# Reviewing a nanobody against ribosomal RNA large subunit methyltransferase E

Target sequence (TACK group, possibly a single domain): MPAKRQVLGDFYYREAKKRGFRSRSALKLLELARRFQIFREGDCVLDLGAAPGGWLQVARDFVGPAGRVIGVDLSEIEPLPFDNVYLVKGDVFDPSVNRKIMEIAGGPVDVVLSDLAPKFSGIHDLDHARQVELARAALKLAGTMIRPGGRMVLKLIMGSEFDKFLGEVRRMFQSVRLYKPKASRESSSEIYLVCKGLRCLSNQKP

Starting nanobody sequence: EVQLVESGGGVVQPGGSLRLSCVASRILSAESIMAWYRQTPGNQRDWLATIMDRNSTNYADSVKGRFTVSRDNAKNTVYLQMNSLRPEDTALYYCRDYQYGYWGQGTLVTVSS

A model of the two together, with the target as the first chain:
Amino acid sequence: MPAKRQVLGDFYYREAKKRGFRSRSALKLLELARRFQIFREGDCVLDLGAAPGGWLQVARDFVGPAGRVIGVDLSEIEPLPFDNVYLVKGDVFDPSVNRKIMEIAGGPVDVVLSDLAPKFSGIHDLDHARQVELARAALKLAGTMIRPGGRMVLKLIMGSEFDKFLGEVRRMFQSVRLYKPKASRESSSEIYLVCKGLRCLSNQKP
Amino acid sequence: EVQLVESGGGVVQPGGSLRLSCVASRILSAESIMAWYRQTPGNQRDWLATIMDRNSTNYADSVKGRFTVSRDNAKNTVYLQMNSLRPEDTALYYCRDYQYGYWGQGTLVTVSS
Repeated sequence: MPAKRQVLGDFYYREAKKRGFRSRSALKLLELARRFQIFREGDCVLDLGAAPGGWLQVARDFVGPAGRVIGVDLSEIEPLPFDNVYLVKGDVFDPSVNRKIMEIAGGPVDVVLSDLAPKFSGIHDLDHARQVELARAALKLAGTMIRPGGRMVLKLIMGSEFDKFLGEVRRMFQSVRLYKPKASRESSSEIYLVCKGLRCLSNQKP
Repeated sequence: EVQLVESGGGVVQPGGSLRLSCVASRILSAESIMAWYRQTPGNQRDWLATIMDRNSTNYADSVKGRFTVSRDNAKNTVYLQMNSLRPEDTALYYCRDYQYGYWGQGTLVTVSS
């Protein structure tokens, strides 16, 4: 990798630590939240694949003490010093874990966040396909949990299935914005979808 | 409404090169996410390449090393440099603006002896 890109990557890693964030990905969410106004004070936020908790830190800062932040991950997440941040260990796609999340939320959530990624193989087309399948699963889950009019942030990487999946997201949300955070490495193919206005599916009810 | 106009297609021999252009009717910025696709008769459009912020680029495995995507935002233009062209590269080539979801009309590339 070019030395200039390595130095920039080191900058964002150091900046995250300087601000007390658990991961550089927190800077990505901070950038998205400021630019697209994802969070409102008092929101209930669900973070899919939340470990180590950097996105939980950002979400909590925006929603404040009146809000609720729920993180779910297969890995243990070190507790945060806030009464309104809840941590669930488990597979978010497991129905029993899903039920536990809904009990904690007490109803539909305002925002779902997903920074889920597969274990990357280094083969781009394979990694892209795996990412899209995770994103589709996250999208389906979020559609059942977000209140009408709610929002979602969703990670993808570029590739052959991107356009078709973007179409699927646009059928579910009124507005979809695409953004590559400055905290993302230049060599990365990652992109984030910022989705607003979950649609009412009146004509598609069983 | 955003319009995308592709140009630069034509007939070329195997092993040859072509440079395609896509001019957008809107102002492109560094943050614009643009892509190239191609389509053969009876098939869906195939993704070839994407260009994102800071000239971050990605390619389909079938064209990596032969095709290069670039842009000149001052001219609202995205380019596709195609080298070492093969008969299977014969297709209608499209520019895509992911933010607004529009397709151009396409430019035809024919690779034959």

The site on the target combines a strand surface (Val176 to Tyr179, Ile191), helical residues (including His124, Phe162, Asp163, Leu166 and Arg170) and loops (including Met158 to Ser160 and Lys180 to Lys182). Numbering is sequential along each chain, with no antibody scheme applied. All structures and binding effects here are computational predictions, not measurements.

Substitutions are made in the binder, and each mutant is compared with the parent sequence, meaning the best design so far.

## 1. D53P and Y59R

The modeled complex suggests that D53P with Y59R, both in CDR2, tightens binding. Asp53 forms a salt bridge with the target's Lys182, whereas Pro53 rests against its Lys180. Position 59 only grazes the target's His124, before and after. The binder's Glu31 also loses a salt bridge to the target's Arg35. Proline may stiffen the loop usefully, but neither substitution is isolated. Both are carried forward.

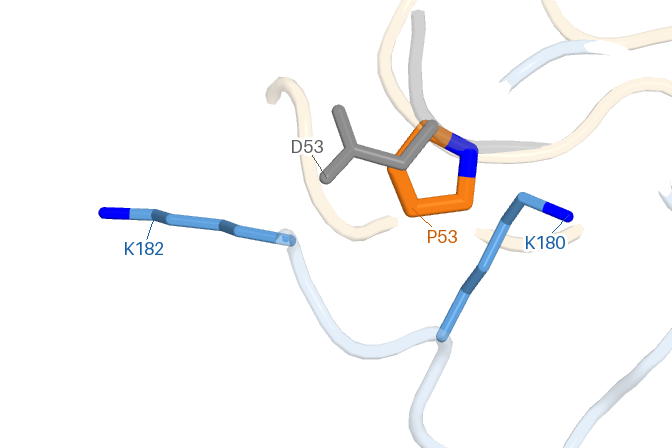
D53P beside Lys180 and Lys182, with the old side chain gray, the new one orange and target residues blue. The close-ups each come from a single predicted structure, whose polar contacts are dashed; the discussion ignores those that don't recur across predictions.

## 2. R59P

The R59P mutant is predicted to bind better. Arg59 hardly reaches the target's His124, and Pro59 has no steady partner at all. No new contact explains the gain, which may come from the shape of the binder's backbone. Pro59 joins the parent sequence.

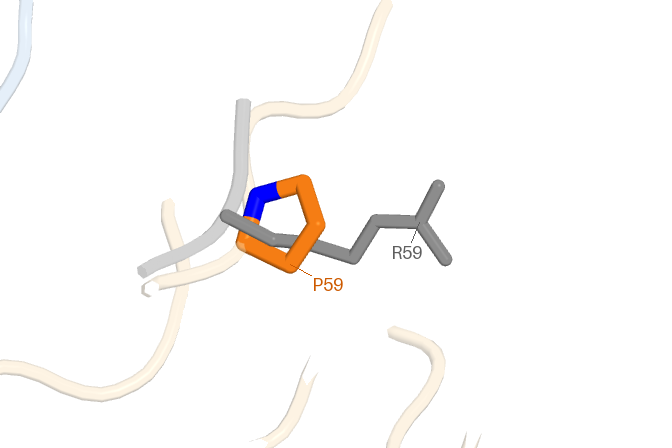
R59P, with no target residue near enough to draw.

## 3. P59Y

If P59Y is made, the binder is predicted to bind worse. The restored tyrosine brushes the target's His124, and the binder's Asn58 gains a hydrogen bond to the same histidine. These added contacts do not account for the loss. Pro59 stays.

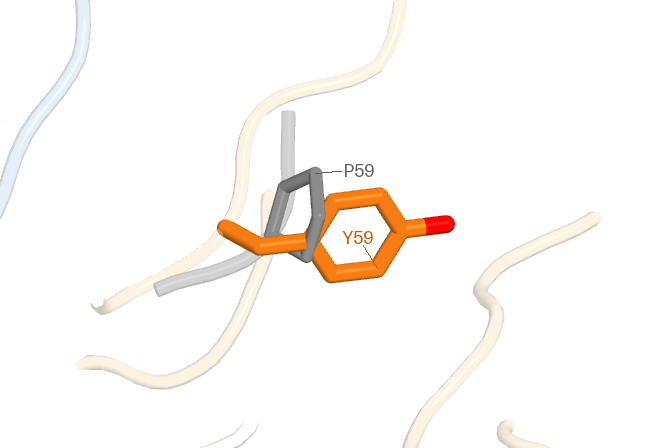
P59Y, with no target residue close enough to show.

## 4. Q99E

Q99E in CDR3, compared with the parent sequence, produces far looser predicted binding. Gln99 hydrogen-bonds to the backbone of the target's Val176 and Leu178 and lies against its Arg177. Glu99 retains only the bond from its own backbone to the target's Arg170. Glutamine's amide can both donate and accept hydrogen bonds, while a carboxylate only accepts, which likely spoils the match to this strand. Gln99 is kept.

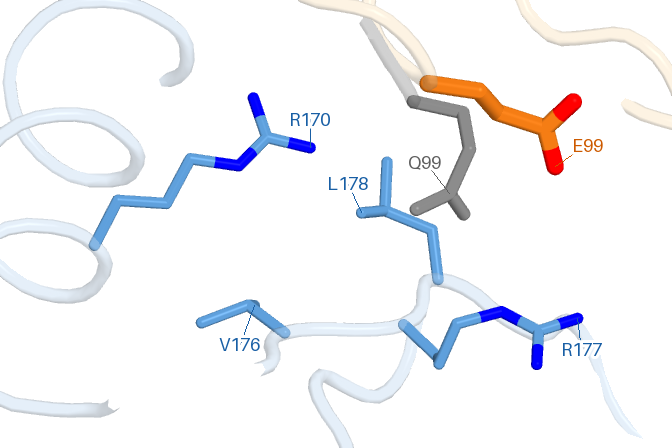
Q99E with the target's Arg170, Val176, Arg177 and Leu178.

## 5. R54K

For R54K in CDR2, the predicted verdict is a large loss. Arg54 hydrogen-bonds to the backbone of the target's Lys180 and Pro181 and leans on its Lys182; Lys54 merely skims its Glu186. The charge is unchanged, so arginine's reach and broad, hydrogen-donating guanidinium group seem to be what this loop needs. Arg54 stays.

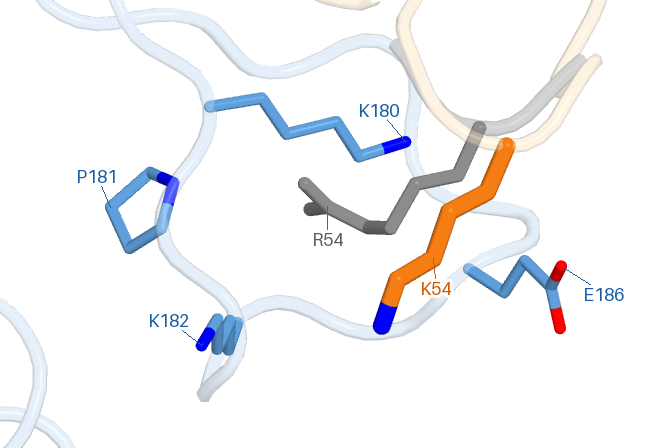
R54K with the target's Lys180, Pro181, Lys182 and Glu186.

## 6. T50M and G101D

Modeling suggests that T50M in CDR2 with G101D in CDR3 greatly loosens binding. In the parent sequence, Thr50 sits against the target's Met158 and Gly101 is just within reach of its Arg170. The mutant cannot be placed reliably on the target, so its contacts are unknown. Methionine might crowd the interface, or aspartate might restrict a flexible backbone. Neither is retained.

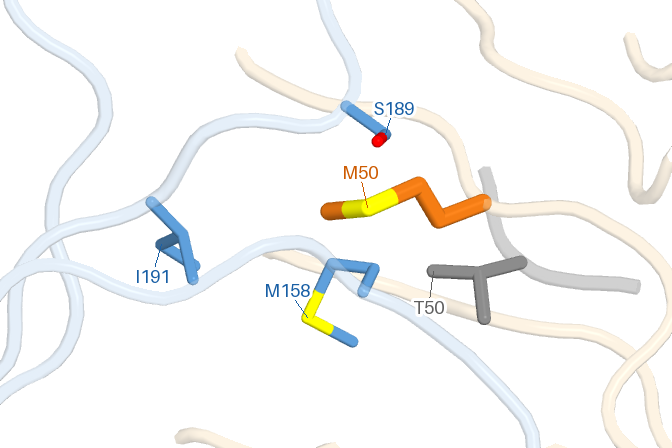
T50M with the target's Met158, Ser189 and Ile191.

## 7. N58A and Y98L

The mutant with N58A in CDR2 and Y98L in CDR3 is predicted to bind about equally well. Ala58 keeps asparagine's contact with the target's Met158 but drops Ser189. Tyr98 spreads over the target's Met158, Phe162, Asp163, Leu166 and Leu178, with a backbone hydrogen bond to its Arg170; Leu98 holds only Phe162. Opposing effects could be cancelling. The parent sequence is unchanged.

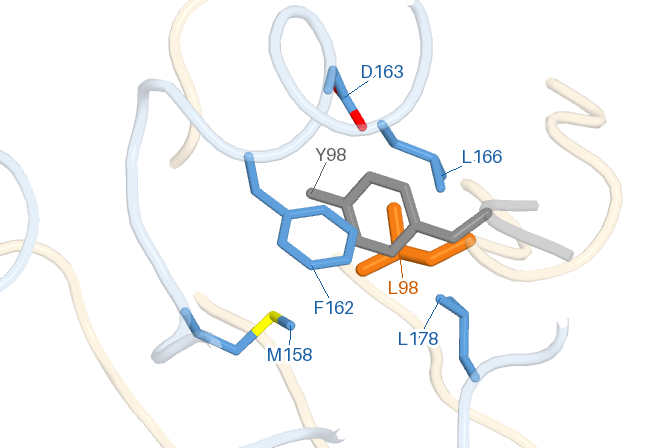
Y98L with the target's Met158, Phe162, Asp163, Leu166 and Leu178.

## 8. N58A

With N58A alone, the binder is expected to bind better. Alanine has only glancing contact with the target's Met158 and Ser189, where asparagine packs closely. Meanwhile, the binder's Glu31, Trp47 and Ser56 gain contacts with the target's Tyr179, His124 and Lys180, respectively. A smaller side chain may let the surrounding surface settle. The result also implies that Y98L offsets this benefit in the previous mutant. Ala58 is carried forward.

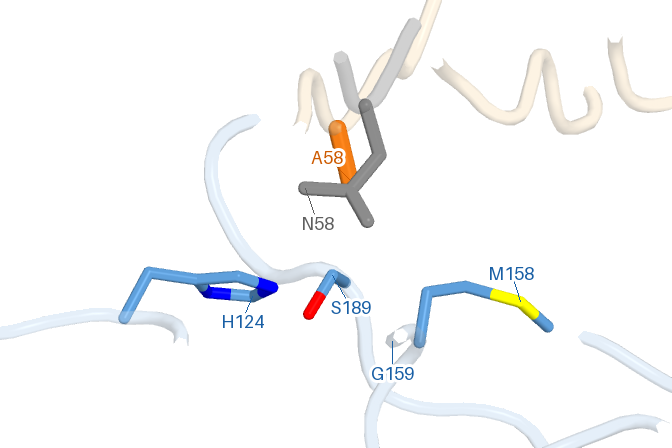
N58A with the target's His124, Met158, Gly159 and Ser189.

## 9. N55R

N55R in CDR2 gives roughly equivalent predicted binding. Asn55 has no consistent contact, and Arg55 only approaches the target's Glu186 without forming a salt bridge. A nearby opposite charge appears to offer little here. Asn55 remains.

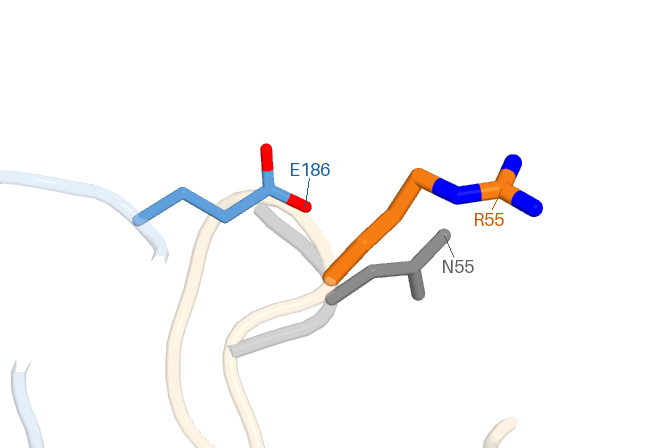
N55R with the target's Glu186.

## 10. P53T and R96F

The computed verdict on P53T with R96F is a large loss. The pair removes Pro53 from the target's Lys180 and the charge that lets Arg96, in CDR3, pair with the target's Asp163. No dependable binding arrangement emerges. A looser loop or an uncompensated aspartate could be responsible, but the effects cannot be separated. Both substitutions are dropped.

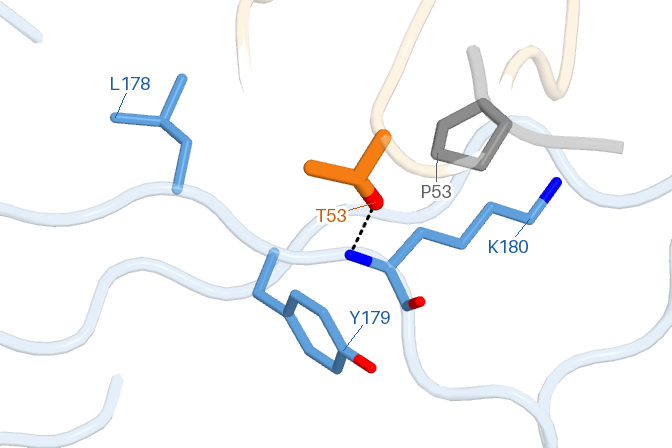
P53T with the target's Leu178, Tyr179 and Lys180.

## 11. Y98S

The modeled complex indicates that Y98S weakens binding. Serine scarcely reaches the target's Leu166 and Leu178, and loses tyrosine's contacts with its Phe162, Asp163 and Arg170. A new hydrogen bond from the binder's Tyr37 to the target's Asp163 does not make up the difference. Together with Y98L, this suggests that the largely hydrophobic patch needs a broad ring to cover it. Tyr98 is kept.

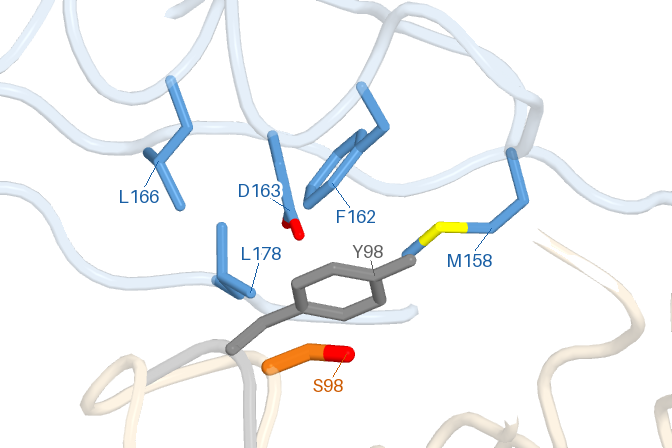
Y98S with the target's Met158, Phe162, Asp163, Leu166 and Leu178.

## 12. R54K

The R54K mutant, now on the Ala58 background, is predicted to bind worse. Lysine settles against the target's Glu186 but again gives up the backbone hydrogen bonds to its Lys180 and Pro181. The binder's Glu31 regains its salt bridge to the target's Arg35, apparently too little to compensate. Arg54 remains.

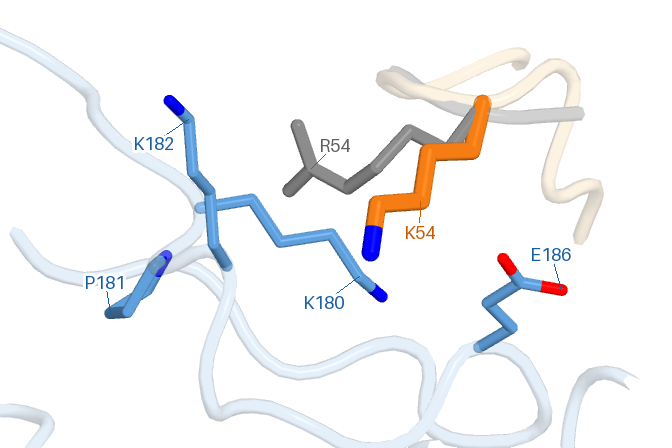
R54K with the target's Lys180, Pro181, Lys182 and Glu186.

## 13. R96G

If R96G is made, binding is expected to weaken. Glycine cannot supply the salt bridge to the target's Asp163 and makes no stable contact of its own. The binder's Arg45 pairs with that aspartate instead, yet the loss persists, suggesting that the charge is best delivered from position 96. Arg96 stays.

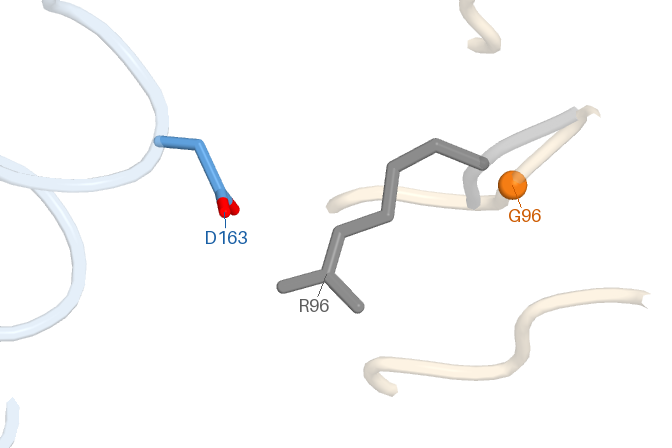
R96G with the target's Asp163.

## 14. R54G and Q99T

R54G with Q99T produces far looser predicted binding. Gly54 has no side chain to engage the target's Lys180 to Lys182 loop. Thr99 keeps its backbone bond to the target's Arg170 but loses contact with the target's Val176, Arg177 and Leu178, probably because threonine is too short. Both losses echo earlier mutants, although their shares are unknown. Neither substitution is kept.

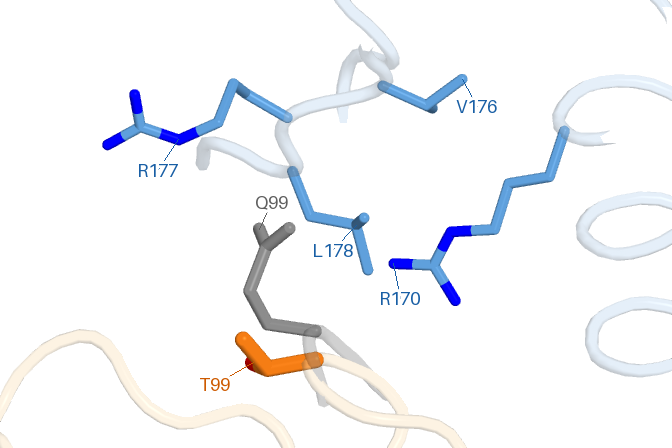
Q99T with the target's Arg170, Val176, Arg177 and Leu178.

## 15. P59Y

For P59Y on the Ala58 background, the predicted verdict is neutral. Proline and tyrosine both just brush the target's His124. The same substitution is predicted to be unfavorable beside Asn58, so proline's advantage may depend on its neighbor, though the contacts do not show why. Pro59 is retained.

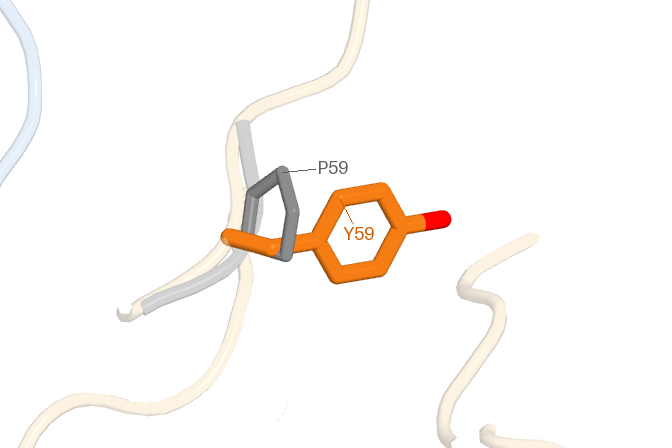
P59Y, with no target residue within drawing distance.

## The resulting design

The best design overall is mutant 8, which carries D53P, N58A and Y59P. It is predicted to bind far better than the starting nanobody, with a confidently modeled interface.

Final sequence: EVQLVESGGGVVQPGGSLRLSCVASRILSAESIMAWYRQTPGNQRDWLATIMPRNSTAPADSVKGRFTVSRDNAKNTVYLQMNSLRPEDTALYYCRDYQYGYWGQGTLVTVSS

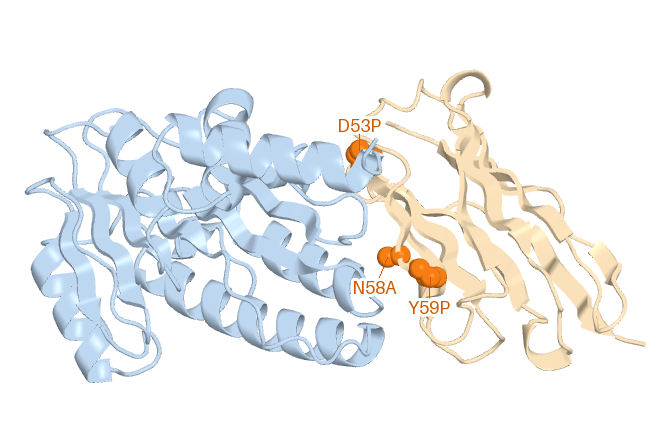
The final complex, with the target pale blue, the binder pale orange and the side chains that differ from the start as orange spheres.

## What this target wants from a binder

The predictions favor four anchors on the binder. Arg54 and Gln99 supply long side chains that hydrogen-bond to target backbone, at Lys180 and Pro181 and at Val176 and Leu178, respectively. Tyr98 lays an aromatic ring over the target's Phe162, Leu166 and Leu178, and Arg96 provides a positive partner for its Asp163.

Around them, the binder's Ile33, Trp47, Thr50 and Met52 cover the target's Met158, Leu178 and Ile191, although none is tested alone. In CDR2, the models prefer a small residue at 58. Proline at 53 is supported only in combination, and the benefit of proline at 59 depends on context.

The predictions argue against lysine at 54, glutamate at 99, smaller side chains at 98 and removing the arginine at 96. They also caution against treating a nearby opposite charge as a gain in itself, since this site seems to reward precise hydrogen bonding and fit.